# Editing a minibinder against a DUF4377 protein from Myroides

The target was a DUF4377 domain-containing protein from Myroides, or possibly one domain of it: MKNYLITTSVFVAMLASCSTSDDNNTITTKEMNVEVQPYVVMMSPGPFSGTQEIPHLVLIEEKTNKKHYTPGIEGFDYKEGTKYKLRVKFTLDKSIMDSGGTYKLIKIIK

The starting design was a 63-residue minibinder: QHESERERRPRSLMRSIWRAYKAYRIARKTGKIREAIRIILRAIREHPEYAEFFLSIIRALLQ

In silico complex, binder last:
Amino acid sequence: MKNYLITTSVFVAMLASCSTSDDNNTITTKEMNVEVQPYVVMMSPGPFSGTQEIPHLVLIEEKTNKKHYTPGIEGFDYKEGTKYKLRVKFTLDKSIMDSGGTYKLIKIIK
Amino acid sequence: QHESERERRPRSLMRSIWRAYKAYRIARKTGKIREAIRIILRAIREHPEYAEFFLSIIRALLQ
């Protein structure tokens, strides 16, 4: 039967995807100053939505006032009840479709 | 009536959640699922009240 129709298309697409994904830059990065709120928001994470909610940090981007939500910031030991000002590096890897990106601490401003 | 139920989440819970989430992301990039599962099983033992969340991560890794 015709298993090979689908398999052949996938092989060709995979080779082309590997070549073009480097050029399209599936990873984007941005440094920004954020204010981390002293409270968390309970949210269902990513592809497991509709299950148990977990705490997320609330980051307000200084220049835009845009809100960001994340379960954590790499290199940063958050204490609920404290407001922080941080400089962070945000990284979005679009090849990981079930992720909203990650935040890494660059420095604590106050 | 006074409400003293405004509990802050302990830092250990926040660290366990973050560690499990980070382990998930690393396993998705590298395919090394065994280490992530060990981390998540430890998180379940430490914080069984969040077991549903931690188990959902394991399910996602095994797809």
């Amino acid at each position: 039967m015709k298993n090979y129709l689908i398999t052949t298309s996938v092989f060709v697409a995979m080779l082309a995807s590997c070549s073009t994904s480097d050029d399209n830059n599936t990873i984007t990065t941005k440094e920004m100053n954020v204010e981390v709120q002293p409270y968390v928001v309970m949210m269902s994470p990513g592809p497991f939505s509709g299950t148990q909610e977990i705490p997320h940090l609330v980051l307000i981007e200084e220049k835009t006032n845009k809100k960001h939500y994340t379960p954590g910031i790499e290199g940063f030991d958050y204490k609920e009840g404290t407001k922080y000002k941080l400089r962070v590096k945000f990284t979005l890897d679009k090849s990981i479709m079930d992720s909203g990106g990650t935040y890494k601490l660059i420095k604590i401003i106050k | 009536q006074h409400e003293s139920e405004r509990e802050r989440r302990p830092r250990s819970l926040m660290r366990s959640i973050w560690r499990a989430y980070k382990a998930y992301r690393i396993a998705r990039k590298t395919g090394k699922i065994r280490e992530a599962i060990r981390i998540i099983l430890r998180a379940i033992r430490e914080h069984p009240e969040y077991a549903e969340f931690f188990l959902s991560i394991i399910r996602a890794l095994l797809q």

The site combined strand residues of the target, including I54 and P55, with surrounding loops that carried nonpolar side chains such as P45, F48 and P71 and acidic ones such as D77, E80 and D98. The binder met it through helix 1, helix 3 and the loop leading into helix 3.

No binder was made or assayed, and all structures and effects on binding described here were computed. Each step applied one or more edits to the incumbent, the best design up to that point. Edited positions always belong to the binder.

## 1. E7->Q

The edit E7->Q in helix 1 was predicted to be harmless. The glutamate only grazed target E80, as did the glutamine, so removing the like charge probably mattered little. Binder R25 gained a salt bridge to target D98 without evident benefit, and the starting design remained the incumbent.

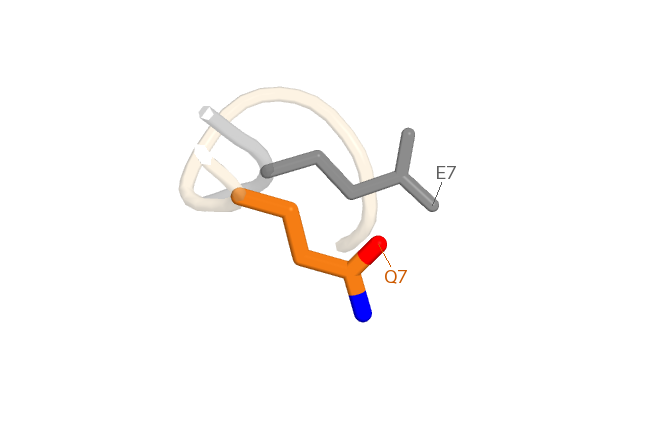
Close-up of E7->Q, with the old side chain gray and the new one orange; target residues, blue in these views, are too distant to appear here. Each close-up shows one of several predicted models, with close polar atoms joined by dashes; a bond that most other predictions lack is treated as absent in the text.

## 2. R28->K

With R28->K in helix 1, predicted affinity decreased. The arginine had formed a salt bridge with target D98, and the variant could not be placed reliably on the target. Lysine keeps the charge, so the longer reach or forked hydrogen bonding of arginine may have mattered. R28 was retained.

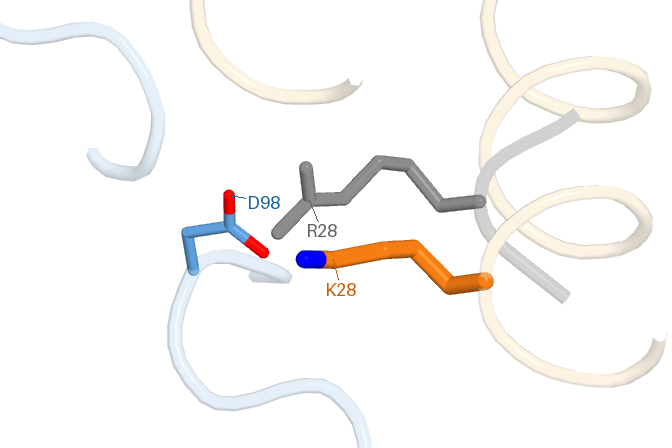
R28->K shown with target D98.

## 3. E7->L and I17->V

The paired helix 1 edits E7->L and I17->V were disfavored by the calculation and were dropped. E7 had been marginal to the interface, whereas I17 had rested against target I54 and P55. Valine is one carbon smaller and might have loosened this nonpolar contact, but the variant's pose was uncertain and neither edit was tried alone.

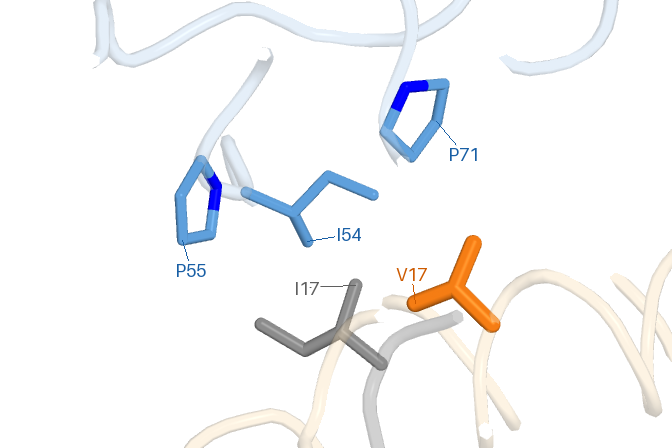
I17->V beside target I54, P55 and P71.

## 4. M14->V

Introducing M14->V in helix 1 was predicted to diminish binding. The methionine had lain against target P55 and Y78, and no dependable pose emerged with valine. A short side chain branched close to the backbone may have failed to reach that surface, and it also suits a helix less well. The incumbent stood.

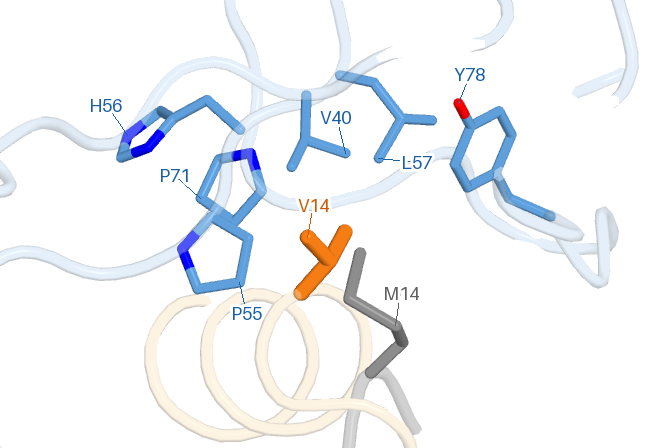
M14->V laid onto the earlier pose, among target residues including P55, L57 and Y78.

## 5. Y24->R

The variant carrying Y24->R in helix 1 was expected to be a weaker binder and was discarded. The tyrosine had both packed against target F48 and hydrogen-bonded to target D98. Arginine could in principle pair with the aspartate, but it presumably made a poor substitute for an aromatic ring beside F48. The variant's placement was too uncertain to confirm this.

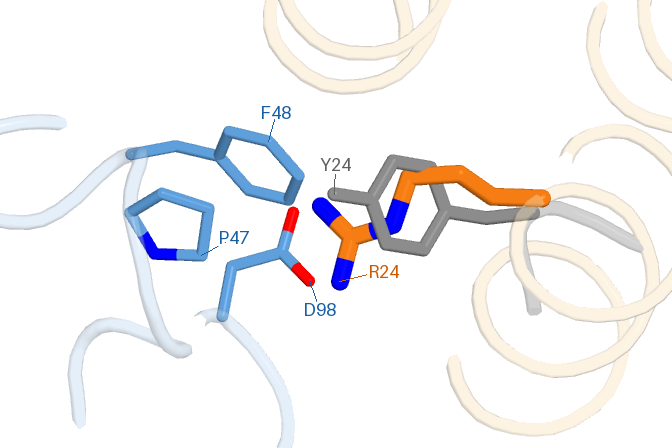
Y24->R laid onto the earlier pose, with target P47, F48 and D98.

## 6. E7->A

The edit E7->A left predicted affinity essentially unchanged. Alanine gave up the faint contact with target E80, while binder S56 came to rest on target T51. Together with step 1, this suggested that position 7 contributed little to the interface. The edit was not adopted.

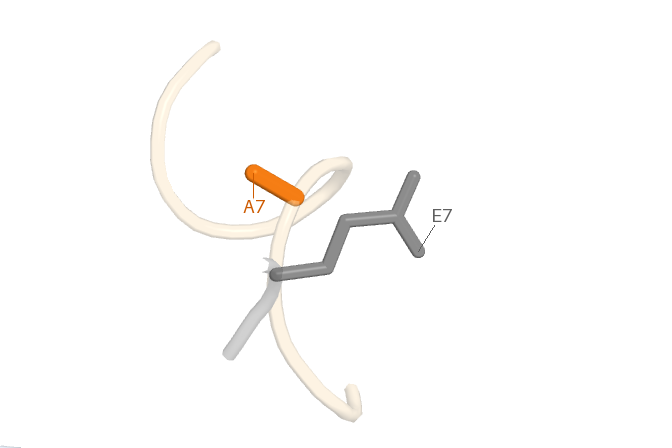
Close-up of E7->A, with no target residue near enough to be drawn.

## 7. W18->Q

The edit W18->Q in helix 1 was predicted to boost binding. The tryptophan had spread over the target loop from P71 to E74. The smaller glutamine touched G72 and hydrogen-bonded to the backbone of I73, a natural partner for an amide.

Other contacts along the helix shifted too. Binder L13, M14 and I17 gained packing on target P55, G72 and P71, respectively, while binder R8 and R9 lost their contacts with target E80, and R9 also left P55. Removing the bulky ring may have let the middle of the helix settle against the target. This variant became the incumbent.

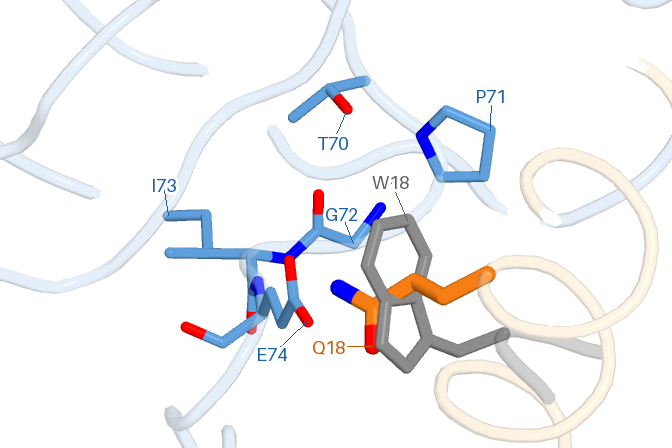
W18->Q against target residues T70 to E74.

## 8. F53->Y

In helix 3, F53->Y was predicted to be harmful. The phenylalanine had packed on target P45, Q52 and I54, with a backbone hydrogen bond to Q52. Tyrosine preserved all of this except the packing on Q52, and its hydroxyl found no partner. Binder Y21 meanwhile gained hydrogen bonds to target S99 and the G100 backbone, along with packing on T102. These changes did not clearly explain the outcome, and F53 was kept.

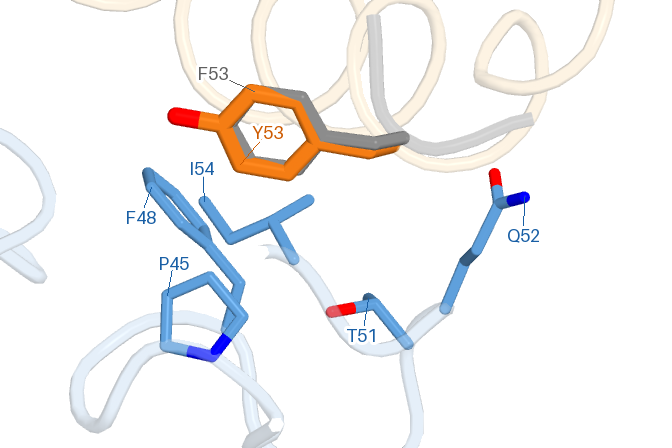
F53->Y with target P45, F48, T51, Q52 and I54.

## 9. K29->F and F53->Y

Combining K29->F in helix 1 with F53->Y was predicted to diminish binding sharply. In the incumbent, K29 formed a salt bridge with target D93 and leaned on I96. Phenylalanine cannot replace that charge pairing, although the lack of a credible pose left its contacts unknown. The decline exceeded that of F53->Y alone, suggesting an added cost from K29->F in this combination. Neither edit was kept.

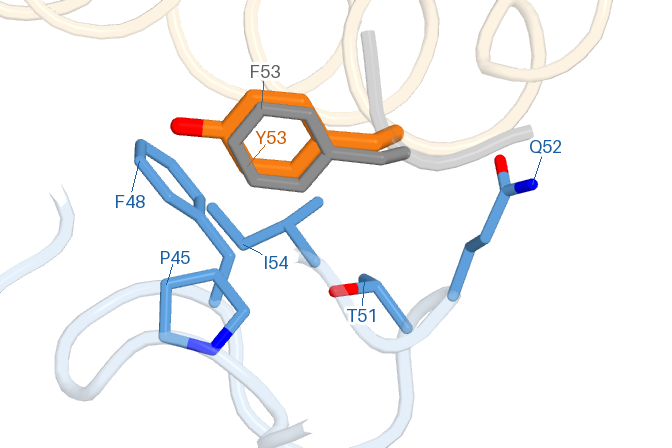
The F53->Y edit of this pair, near target P45, Q52 and I54.

## 10. F53->L

With F53->L, the design was expected to be a much weaker binder. The phenylalanine's contacts with target P45, Q52 and I54 gave way to an unreliable pose. Leucine is also hydrophobic, so the size and flat face of the ring probably mattered at this patch. The incumbent was unchanged.

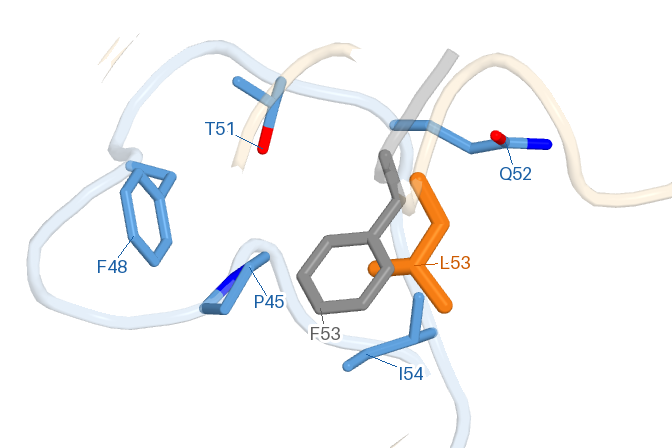
F53->L laid onto the earlier pose, near target P45, Q52 and I54.

## 11. R25->M

Predicted affinity decreased with R25->M in helix 1. The arginine had packed on target I96 and T102 and formed a salt bridge with D98. Methionine kept only the I96 contact, suggesting that it could mimic the nonpolar stem of arginine but not its charged tip. The edit was rejected.

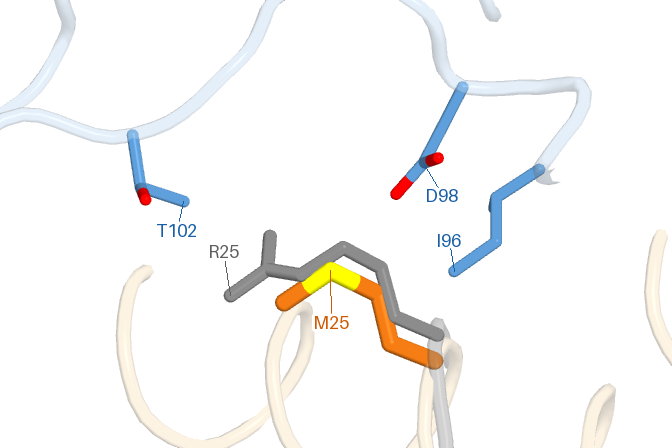
R25->M with target I96, D98 and T102.

## 12. R25->E and F53->Y

Together, R25->E and F53->Y were predicted to be harmful. The glutamate still touched target I96 and gained a hydrogen bond to S99, but the T102 contact and D98 salt bridge were lost. The tyrosine reproduced the phenylalanine's contacts. A negative charge near target D98 was plausibly unfavorable, yet F53->Y had been disfavored alone in this incumbent, so the loss could not be assigned to the glutamate. Both were dropped.

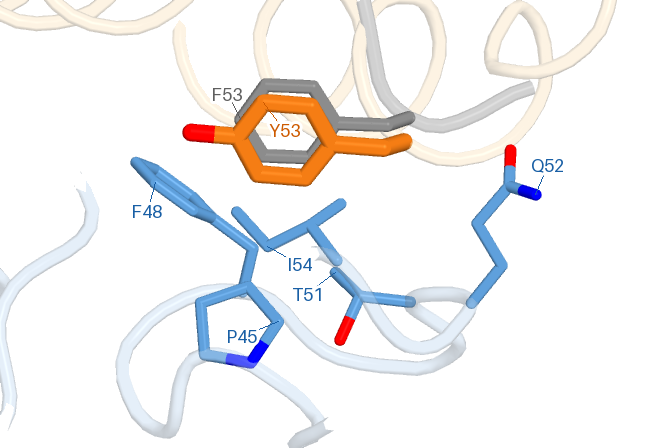
The F53->Y edit of this pair, with target P45, F48, T51, Q52 and I54.

## 13. R25->H

The edit R25->H was strongly disfavored by the calculation. Where arginine had reached target I96, D98 and T102, histidine yielded no trustworthy binding pose. Being shorter, stiffer and mostly uncharged, it may have supplied neither the charge pairing nor the flexible stem that methionine and glutamate had retained. R25 stayed.

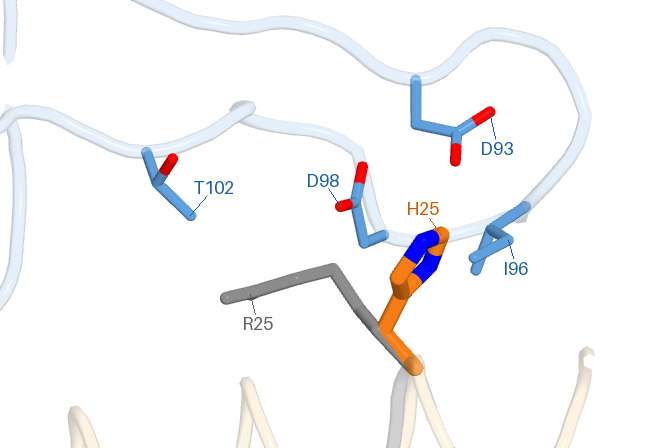
R25->H laid onto the earlier pose, with target D93, I96, D98 and T102.

## 14. P10->M

Early in helix 1, P10->M was predicted to be helpful. The proline had made no consistent contact, whereas methionine reached target P55. Binder R6 gained a salt bridge to target E80, and binder Y21 packed on target P71. In exchange, binder M14 left target G72 and Y78, and binder Q18 lost its hydrogen bond to the target I73 backbone.

The benefit probably came from added nonpolar packing, perhaps aided by a more regular helix, since proline lacks the backbone NH used in helical hydrogen bonds. The variant became the incumbent.

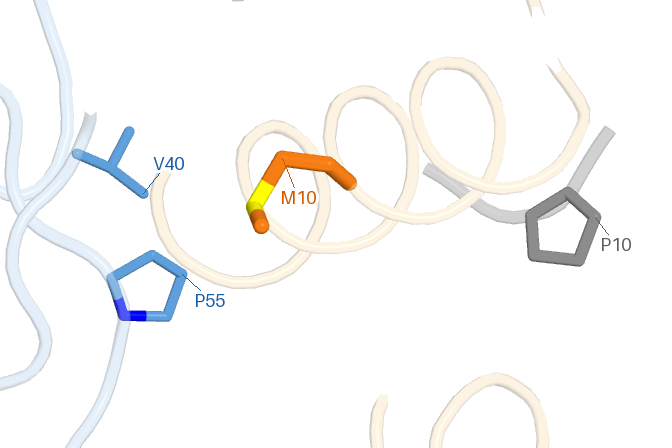
P10->M with target V40 and P55, the old binder laid onto the new pose.

## 15. M14->L and E49->D

With M14->L in helix 1 and E49->D in the loop before helix 3, predicted affinity increased. M14 had by then been touching only target L57, while leucine covered P55, L57 and Y78. Position 49 kept its backbone hydrogen bond to target Q52. Binder R11 also gained a salt bridge to target D77, and binder I17 gained packing on target P55.

Leucine branches farther from the backbone than the valine of step 4 and may have filled this hydrophobic patch better, but the two edits were never separated. Both passed into the new incumbent.

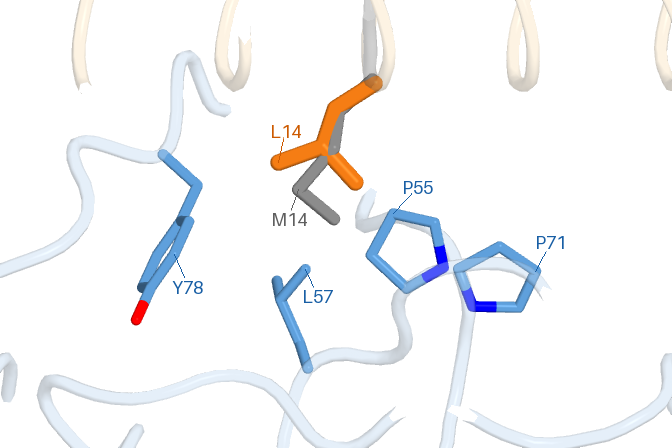
M14->L among target P55, L57, P71 and Y78.

## 16. I33->T and F53->K

The combination of I33->T in helix 2 and F53->K was predicted to diminish binding greatly. Position 33 had no stable target contact before or after. Lysine kept the contacts with target Q52 and I54 and added hydrogen bonds to S44 and the F48 backbone, but lost P45. New polar bonds may have been poor compensation for the ring, although I33->T could also have disturbed the binder's own fold. The pair was discarded.

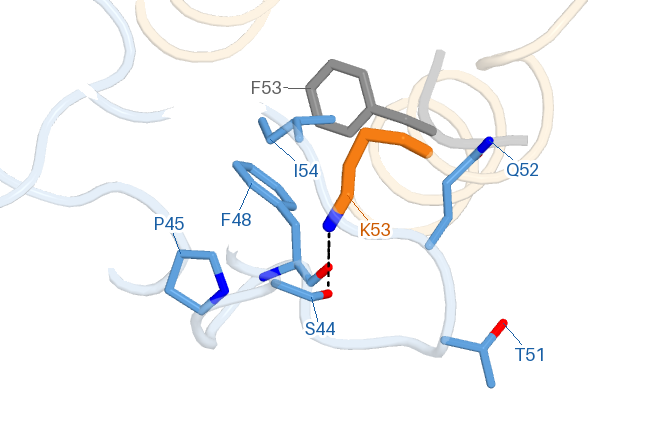
F53->K with target residues including S44, P45, F48, Q52 and I54.

## 17. R11->Q

In helix 1, R11->Q was predicted to be harmless. The arginine's salt bridge to target D77 and packing on K79 were exchanged for a hydrogen bond to the target Y78 backbone. One polar interaction apparently offset the other, and the incumbent kept R11.

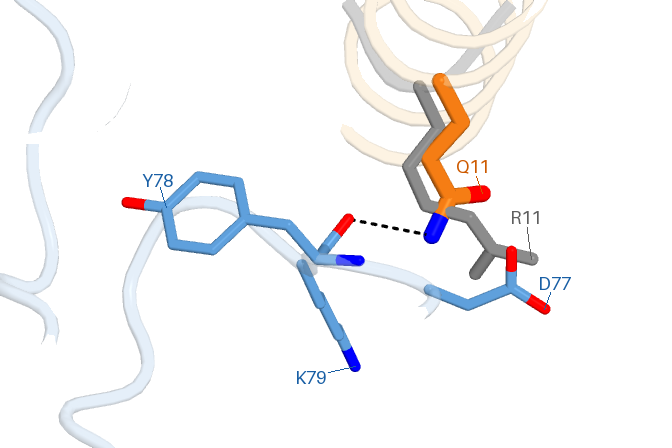
R11->Q beside target D77, Y78 and K79.

## 18. F53->Y

Applied to the current incumbent, F53->Y made no appreciable difference to predicted affinity. As in step 8, tyrosine kept the packing on target P45 and I54 and the backbone bond to Q52, but lost packing on Q52. Binder Y21 also lost contact with target P71. The contacts did not explain the milder outcome, which suggested that the effect depended on the rest of the binder. F53 was retained.

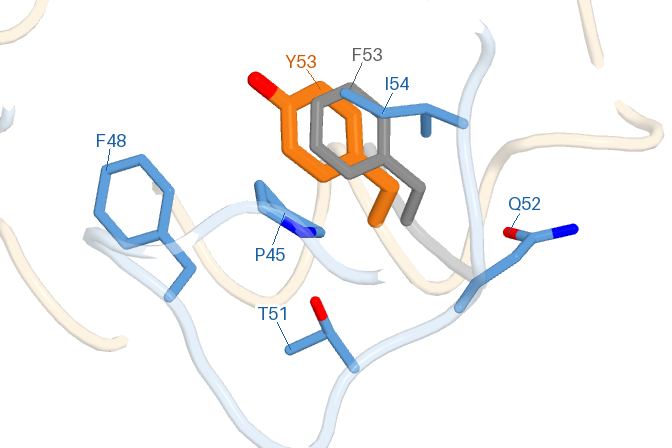
F53->Y near target P45, F48, T51, Q52 and I54.

## The resulting design and what the target wants

The best design overall came from step 15 and carried P10->M, M14->L, W18->Q and E49->D. It had a confidently modelled interface and was expected to be a much stronger binder than the starting design.

Its sequence was: QHESERERRMRSLLRSIQRAYKAYRIARKTGKIREAIRIILRAIREHPDYAEFFLSIIRALLQ

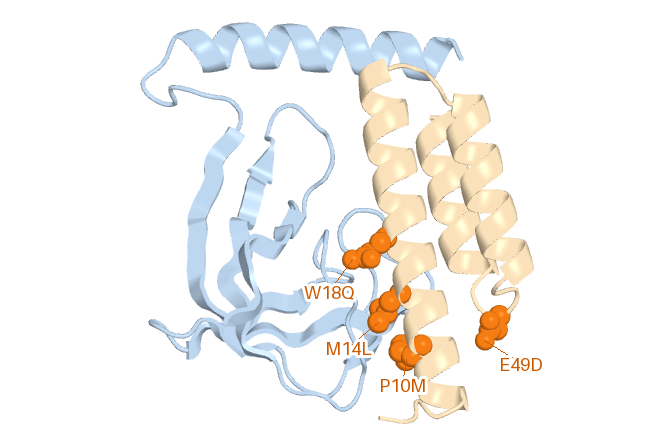
The whole final complex, with the target pale blue, the binder pale orange and the side chains that differ from the start as orange spheres.

The predictions favored a nonpolar face on helix 1, with binder M10, L13, L14 and I17 gathered around target P55 and extending to V40, I54, L57 and Y78. Methionine was preferred to proline at position 10, and position 14 appeared to need more reach than valine offered. At position 18, beside target G72, glutamine was preferred to tryptophan, even though its hydrogen bond did not persist.

Aromatic residues covered the other part of the site. Binder Y21 and Y24 met target F48, as did I57 and A60, while binder Y50 and F53 lay against target Q52 and I54. Phenylalanine was the most dependable choice at position 53, with tyrosine at best neutral. Binder positions 49 and 53 also hydrogen-bonded to target Q52 through the backbone.

Around these patches, basic residues complemented the target's acids: binder R6 paired with E80, R11 and R15 with D77, and K29 with D93. The calculation also favored arginine at positions 25 and 28, although their salt bridges to target D98 were absent from the final model. Position 7 tolerated glutamine or alanine, and position 11 tolerated glutamine. The predictions argued against valine at position 14, removing the ring at 24 or 53, and giving up the basic side chains at 25, 28 and probably 29.